Our target was the DNA primase/polymerase bifunctional N-terminal domain-containing protein from Streptomyces sp. NHF165.

Target sequence: MLPTVLSMVLPVPVTASPPALSAGACWLAYSTATPIAVVHAWIRHGVAEVRVPESWAVAEADLVESLHALPLLARARREGPVLIHPESQRAWWLVPASAGHHLADLRRVNVRECGATLLCPAPASYGRGRLWLENPDGSGRLTDPVALGAALSGRLRLPARSAAEGSRA

Starting binder sequence: MESEEERREKYEAMRDFLRESIRVFEKLYENSGIDPKKLKKLLKKFINRFVKAQKKNDSGEISFDELKEEFRKILED

The two are predicted to dock like this:
């Protein structure tokens, strides 16, 4: 049966990790050079310092702007994992490593690349005021940076905004 | 000193509350044509209330059950 051969070549997340570690947690931890240290930190402290790998990057944005953007991205099916910290009013979107080119013109978005650190709980867990509003699910799906830029800048819009702007004239 | 189970339970309560709240704000935006600036002000007020409840629970001032009650009150306003 061909699926067995493909499973051996690709890291298939179907219950590939032990029951104590979700597919999303496994993906996130094994994105780093130190997956065991990440898992131990989650267990011991509820949060871990995850060093951003070469395979993805982090777009740091305002929380309110991100909460406004999320439904627009979800409707377009472009959203990926997003971590929030409401106390600091910050959100972190996981994006492709090349995202800087697509987000460079947004002054309120900071793209953090390989070597930077993301302080986060495990997927589906709360730690030190932080939680994944959209969990990593083990698939490796990331937020589309073009769509994210459009949503955060207001270019990904609904007709209601045009009605509001008309009232200013 | 929270257990893994407690962290999971808090996550689920906060996620459910936030997702429901975002849906309410999305419908408000779509149905009423509310000024985007006013919508963002409402979101900011909502976030500030959420943070106050979250910090009280994190410090032990209120229990998890009291946190869920605070969320219910925020949603009804």

Everything I say about structure or binding is a computed prediction from modeled complexes of target and binder; nothing was measured.

Introducing M14K, I22D, F50W and K55R into the starting binder was predicted to decrease its affinity for the target greatly, so the start remained the current lead. No reliable placement came out for the variant's new side chains, so we can only look at what was there before. On helix 1, M14 sat against the target's Y126, and I22 filled a greasy patch of L67, P71 and L133. On helix 2, F50 lay on P86, and K55 paired with E87. I22D probably hurt, since a charged side chain suits a greasy patch poorly, but the four mutations were never separated.

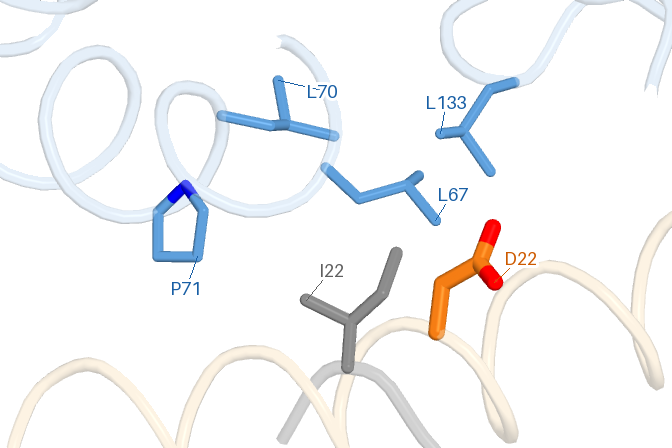
I22D laid onto the earlier design's pose, with the old side chain in gray, the new one in orange, and target residues L67, L70, P71 and L133 in blue. Here and below, any dashes link polar atoms that lie close in one sampled model; a bond that most other predictions lack is treated as absent in the text.

Once the M1H and R15H variant was adopted, the binder was predicted to bind the target more tightly. Both mutations were carried forward, giving us a new current lead. Residue 1, in the loop before helix 1, had no steady contact either way. Residue 15 is on helix 1, where the arginine had only grazed the target's L131. The histidine settled against L133 and hydrogen-bonded to its backbone. That new contact may explain the gain, though M1H was never tested apart from it.

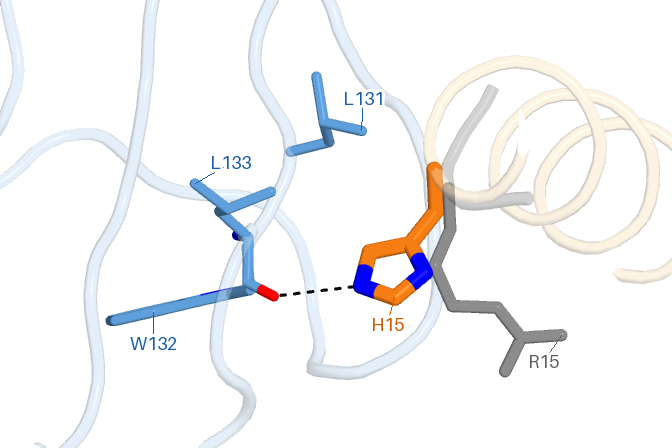
R15H, with target residues L131, W132 and L133.

With R7N, R19L, I22M and E26W made together on helix 1, the binder was predicted to bind the target worse, and the current lead stood. R7 had been reaching the backbones of W42 and I43 with its side chain and resting on G46; N7 kept only a hydrogen bond to the backbone of Y126. L19 lost R19's salt bridge with E134 and its bond to the backbone of L133. M22 still sat among L67, L70 and P71, and W26 covered P71, R75 and L158. So greasy contact was kept or added while polar contacts went, and the likeliest reason is the loss of the two arginines.

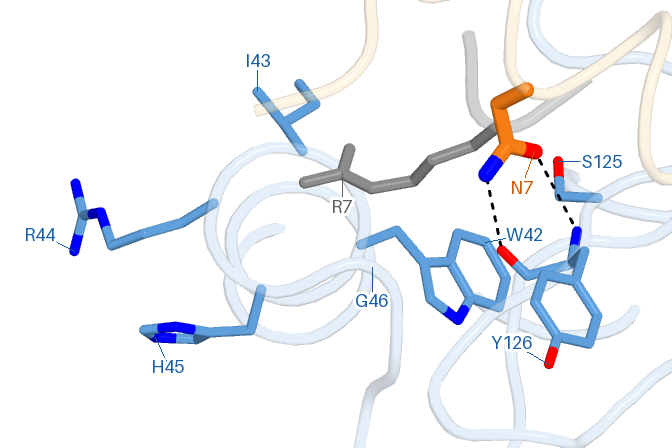
R7N, with target residues W42, I43, R44, H45, G46, S125 and Y126.

Introducing Y11E, I22Y, K40S and K44L into the binder was predicted to decrease its affinity for the target greatly. The current lead didn't change. On helix 1, Y11 had nestled among A124, S125, Y126 and L131 and hydrogen-bonded to N135; E11 touched only Y126. Y22 kept P71 and L133 but left L67. On helix 2, S40 gave up the lysine's salt bridge with E65, and L44 moved from V64 to P86 and Q89. The whole binder also shifted in the model, so no single mutation can be blamed, but losing both the tyrosine's broad contact and a charge pair plausibly hurt.

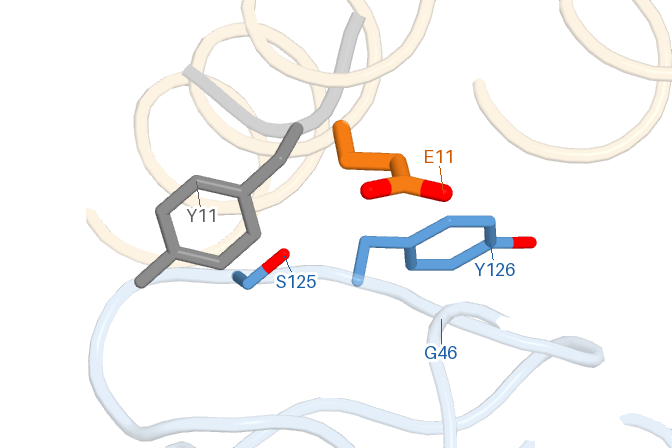
Y11E, the old binder laid onto the new pose, with target residues G46, S125 and Y126.

Once the K10R, L43Y, I47L and F50I variant was adopted, the binder was predicted to bind the target much more loosely, and we stayed with the current lead. R10, on helix 1, still lay on Y126. On helix 2, Y43 still met V64 and L67, while L47 held L67 and added L63. The clear loss was at residue 50, where isoleucine had no steady contact and phenylalanine had covered P86. My inference is that the smaller side chain, with no aromatic ring, couldn't replace that contact, although three other mutations came along with it.

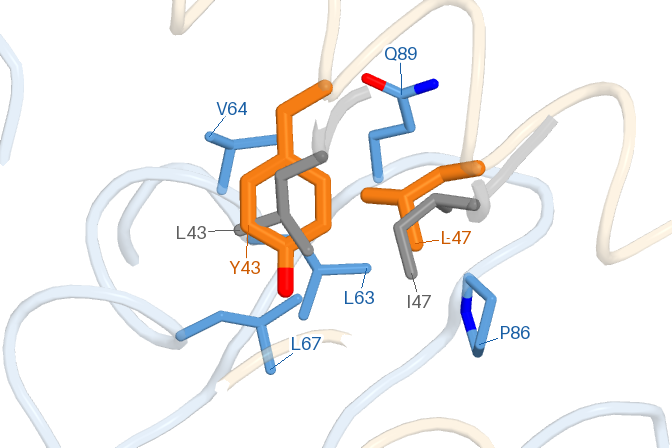
I47L and L43Y, with target residues L63, V64, L67, P86 and Q89.

With R7Y and M14F made on helix 1, the binder was predicted to bind the target much worse, so the current lead held. F14 stayed on Y126, just as methionine had. Y7 was another matter: it only brushed S125 and Y126, and the arginine's hydrogen bonds to the backbones of W42 and I43 were gone, along with its contact with G46. Tyrosine carries no positive charge and has fewer polar groups than arginine, which probably made it a poor substitute here.

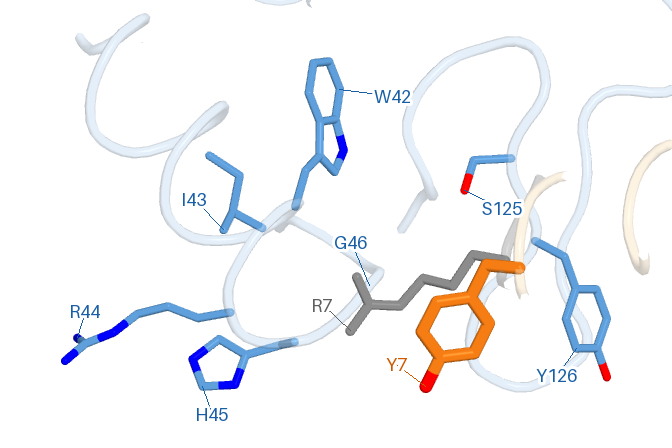
R7Y, with target residues W42, I43, R44, H45, G46, S125 and Y126.

Introducing E4Q, E26D, K55F and D58G into the binder was predicted to decrease its affinity for the target. The current lead was kept. On helix 1, Q4 touched P19 and I43 a little more firmly than E4 had, and D26 stayed on P71 while forming a salt bridge with R75. On helix 2, F55 still lay on E87 but couldn't pair with its charge, and G58 lost D58's hydrogen bond to Y126. Those two polar losses may have outweighed the helix 1 gains, but the contacts don't settle it.

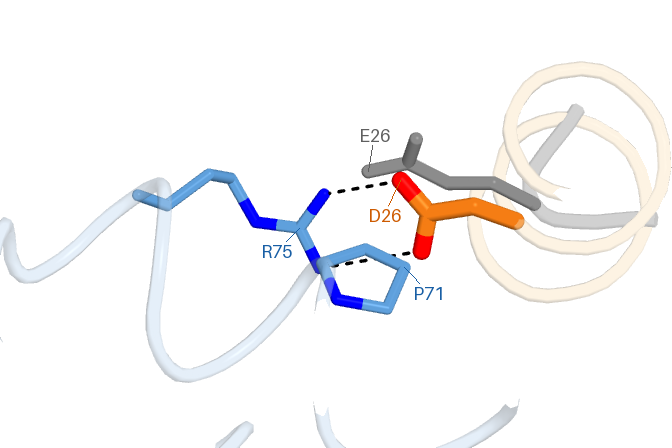
E26D, with target residues P71 and R75.

Once the R7I, R8D, K44I and V51A variant was adopted, the binder was predicted to bind the target much more loosely, leaving the current lead in place. On helix 1, I7 barely met Y126, and D8 lost the light touch R8 had on A124 and S125. On helix 2, I44 still covered V64, but A51 only grazed P86 and E87, where valine had sat snugly. The binder shifted here too. Isoleucine can't make R7's side-chain hydrogen bonds, which is a likely part of the problem.

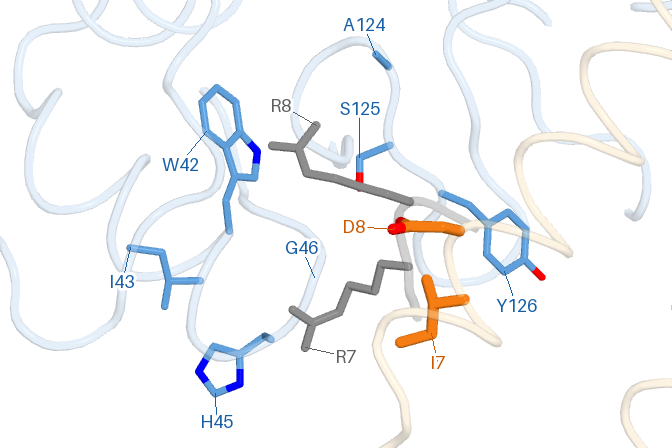
R7I and R8D, with target residues W42, I43, H45, G46, A124, S125 and Y126.

With I22V, K40V, F50L and D58N made, the binder was predicted to bind the target much worse, and the current lead stood again. V22, on helix 1, kept L67 but lost P71 and L133. On helix 2, V40 held V64 alone, without the lysine's contacts with E65 and H68 or its salt bridge with E65. L50 stayed on P86, and N58 had no steady contact. A shorter side chain at 22 and an uncharged one at 40 both look costly, though the variant doesn't tell us how much each mattered.

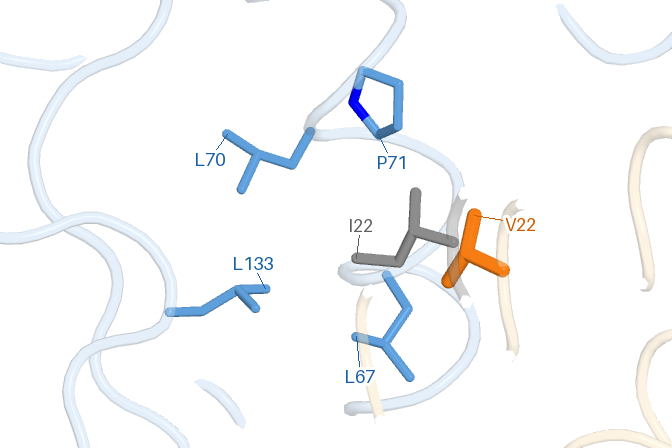
I22V, with target residues L67, L70, P71 and L133.

Introducing Y11K and R19K into helix 1 was predicted to decrease the binder's affinity for the target greatly, so we kept the current lead. K11 held on to Y126 but lost A124, S125, L131 and the hydrogen bond to N135. K19 lay against L133 without R19's salt bridge to E134 or its bond to the backbone of L133. Nearby, R7 also lost several contacts. Lysine has no aromatic ring to fill the space Y11 had occupied, and that probably contributed.

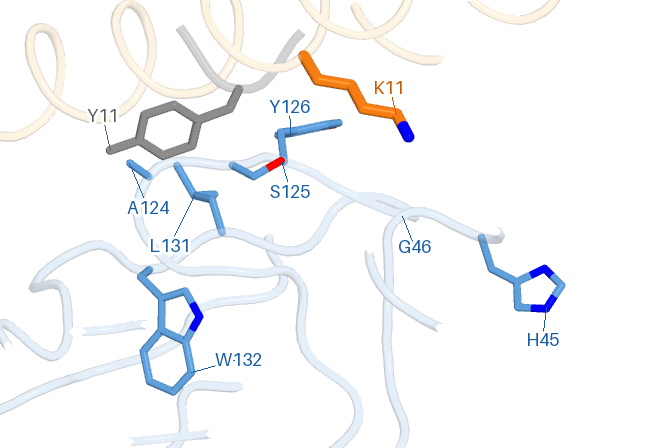
Y11K, with target residues H45, G46, A124, S125, Y126, L131 and W132.

Once the M14F and E30Q variant was adopted, the binder was predicted to bind the target more loosely, and the current lead remained. Both residues are on helix 1. F14 sat on Y126 as M14 had. E30 had formed a salt bridge with R75, whereas Q30 barely touched it. Glutamine is neutral, so the lost charge pair is a reasonable explanation, with the caveat that M14F was there too.

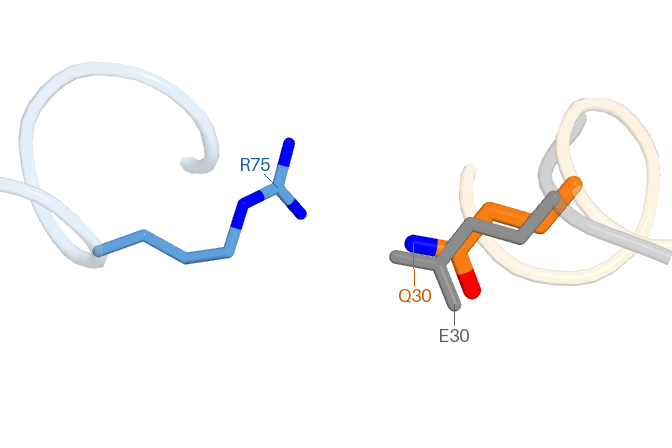
E30Q, with target residue R75.

With M14L, R19K, E26D and Q54V made, the binder was predicted to bind the target about equally well, which wasn't enough to replace the current lead. On helix 1, L14 kept Y126, K19 kept the salt bridge with E134 but not the bond to the backbone of L133, and D26 gained a salt bridge with R75. On helix 2, V54 lost Q54's hydrogen bond to Y126. Gains and losses may simply have balanced.

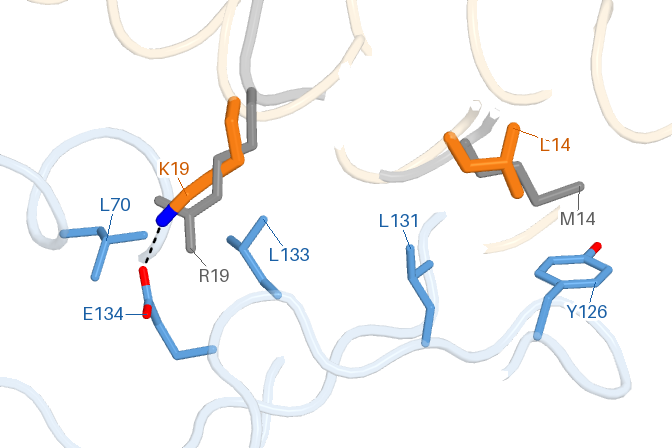
R19K and M14L, with target residues L70, Y126, L131, L133 and E134.

Introducing E4Y, R7E, K10R and F50H into the binder was predicted to decrease its affinity for the target greatly; the current lead was unchanged. On helix 1, Y4 gained P18 and P19, and R10 stayed on Y126. E7, however, only grazed Y126 and lost R7's bonds to the backbones of W42 and I43. On helix 2, H50 still covered P86. Reversing the charge at residue 7 is the most suspicious change, but it's one of four.

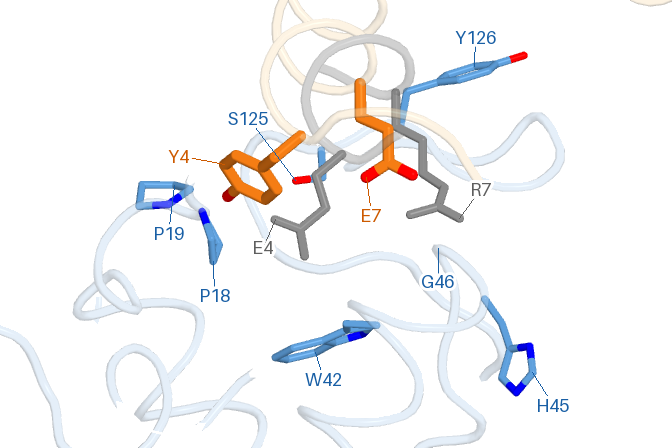
R7E and E4Y, with target residues P18, P19, W42, H45, G46, S125 and Y126.

Once the R19Y and V51N variant was adopted, the binder was predicted to bind the target about as before, so the current lead stayed. Y19, on helix 1, kept a hydrogen bond to the backbone of L133, lay against that residue, and swapped the salt bridge with E134 for a hydrogen bond. N51, on helix 2, kept P86 and bonded to its backbone, but left E87. Both newcomers can combine polar and packing contacts, which may be why little changed.

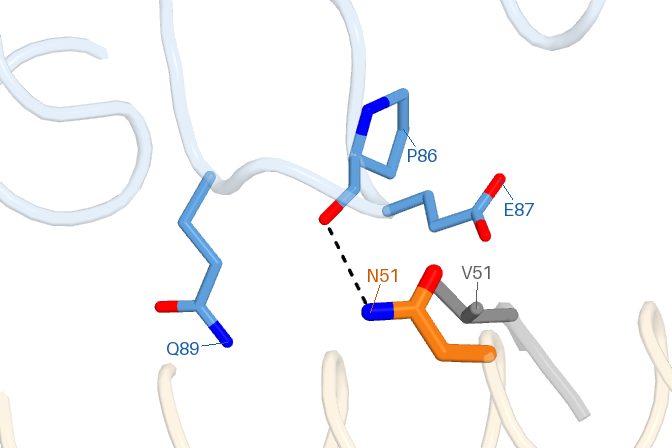
V51N, with target residues P86, E87 and Q89.

With K10R, Y29E, L39I and N48D made, the binder was predicted to bind the target better. All four were carried forward, so the current lead now had them alongside M1H and R15H. On helix 1, R10 kept Y126, while E29 hydrogen-bonded to H68 and lay on L158, where Y29 had no steady contact. On helix 2, I39 just touched H68, and D48 still only grazed Q89. E29 offers the clearest new contact, but the gain belongs to the set.

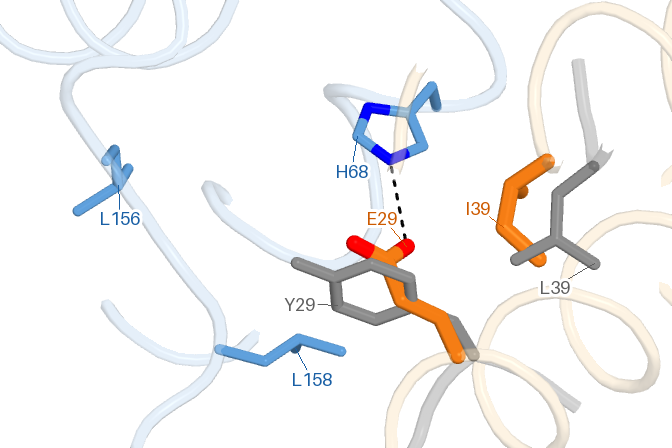
Y29E and L39I, with target residues H68, L156 and L158.

Introducing R19K and D58E into this new lead was predicted to decrease its affinity for the target, and the lead held. On helix 1, K19 kept L133 and the salt bridge with E134 but lost the hydrogen bond to the backbone of L133. On helix 2, E58 gained a hydrogen bond to Y126. Losing the arginine's extra bond may have cost more than E58 returned.

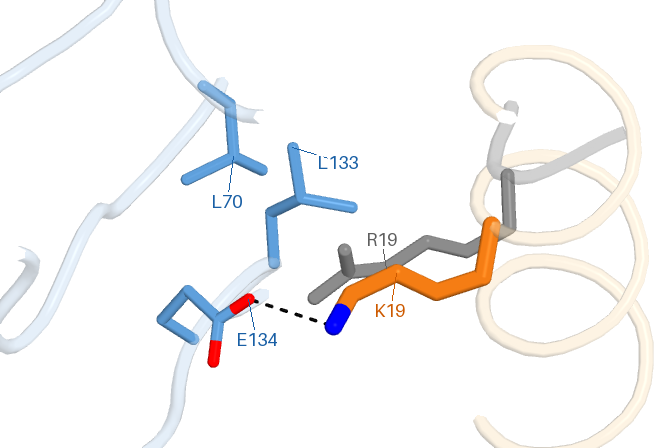
R19K, here alongside D58E, with target residues L70, L133 and E134.

Once the R19K and K37E variant was adopted, the binder was predicted to bind the target more loosely, and the current lead stayed put. K19 showed the same trade as before. Residue 37, on helix 2, had no steady contact as lysine or glutamate. That makes R19K the likelier source of the drop, though charge can act without contact, so K37E isn't cleared.

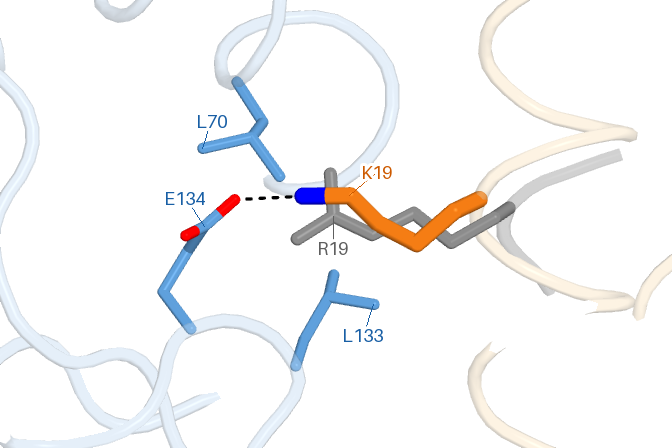
R19K, here alongside K37E, with target residues L70, L133 and E134.

So the overall best was the lead carrying M1H, K10R, R15H, Y29E, L39I and N48D, predicted to bind better than the start.

Final binder sequence: HESEEERRERYEAMHDFLRESIRVFEKLEENSGIDPKKIKKLLKKFIDRFVKAQKKNDSGEISFDELKEEFRKILED

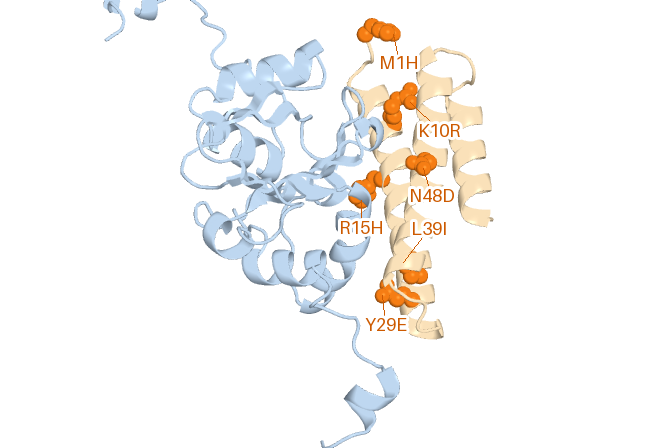
The whole final complex, with the target in pale blue, the binder in pale orange, and the side chains that differ from the start as orange spheres.

What does this target seem to want? The predictions favor a helix 1 with arginine at 7, reaching the backbones of W42 and I43, and tyrosine at 11, set among A124, S125 and L131. No replacement tried at either position came with a gain. Residue 22 should be greasy and fill the patch of L67, P71 and L133; isoleucine did best, and a charge there looks unwise. Histidine at 15 and glutamate at 29 came with the gains, but neither was tested alone. Glutamate at 30 suits R75. Arginine is the safer choice at 19, although lysine and tyrosine each appeared once in a variant that held level.

On helix 2, the predictions favor lysine at 40 for E65 and phenylalanine at 50 for P86. Lysine at 55 fits E87. Residue 14 looks more tolerant, provided it stays greasy. The thing to avoid is trading a charged or hydrogen-bonding side chain for a merely greasy one where the target offers polar partners. Most of these mutations traveled in groups, so treat each lesson as a lean, not a rule.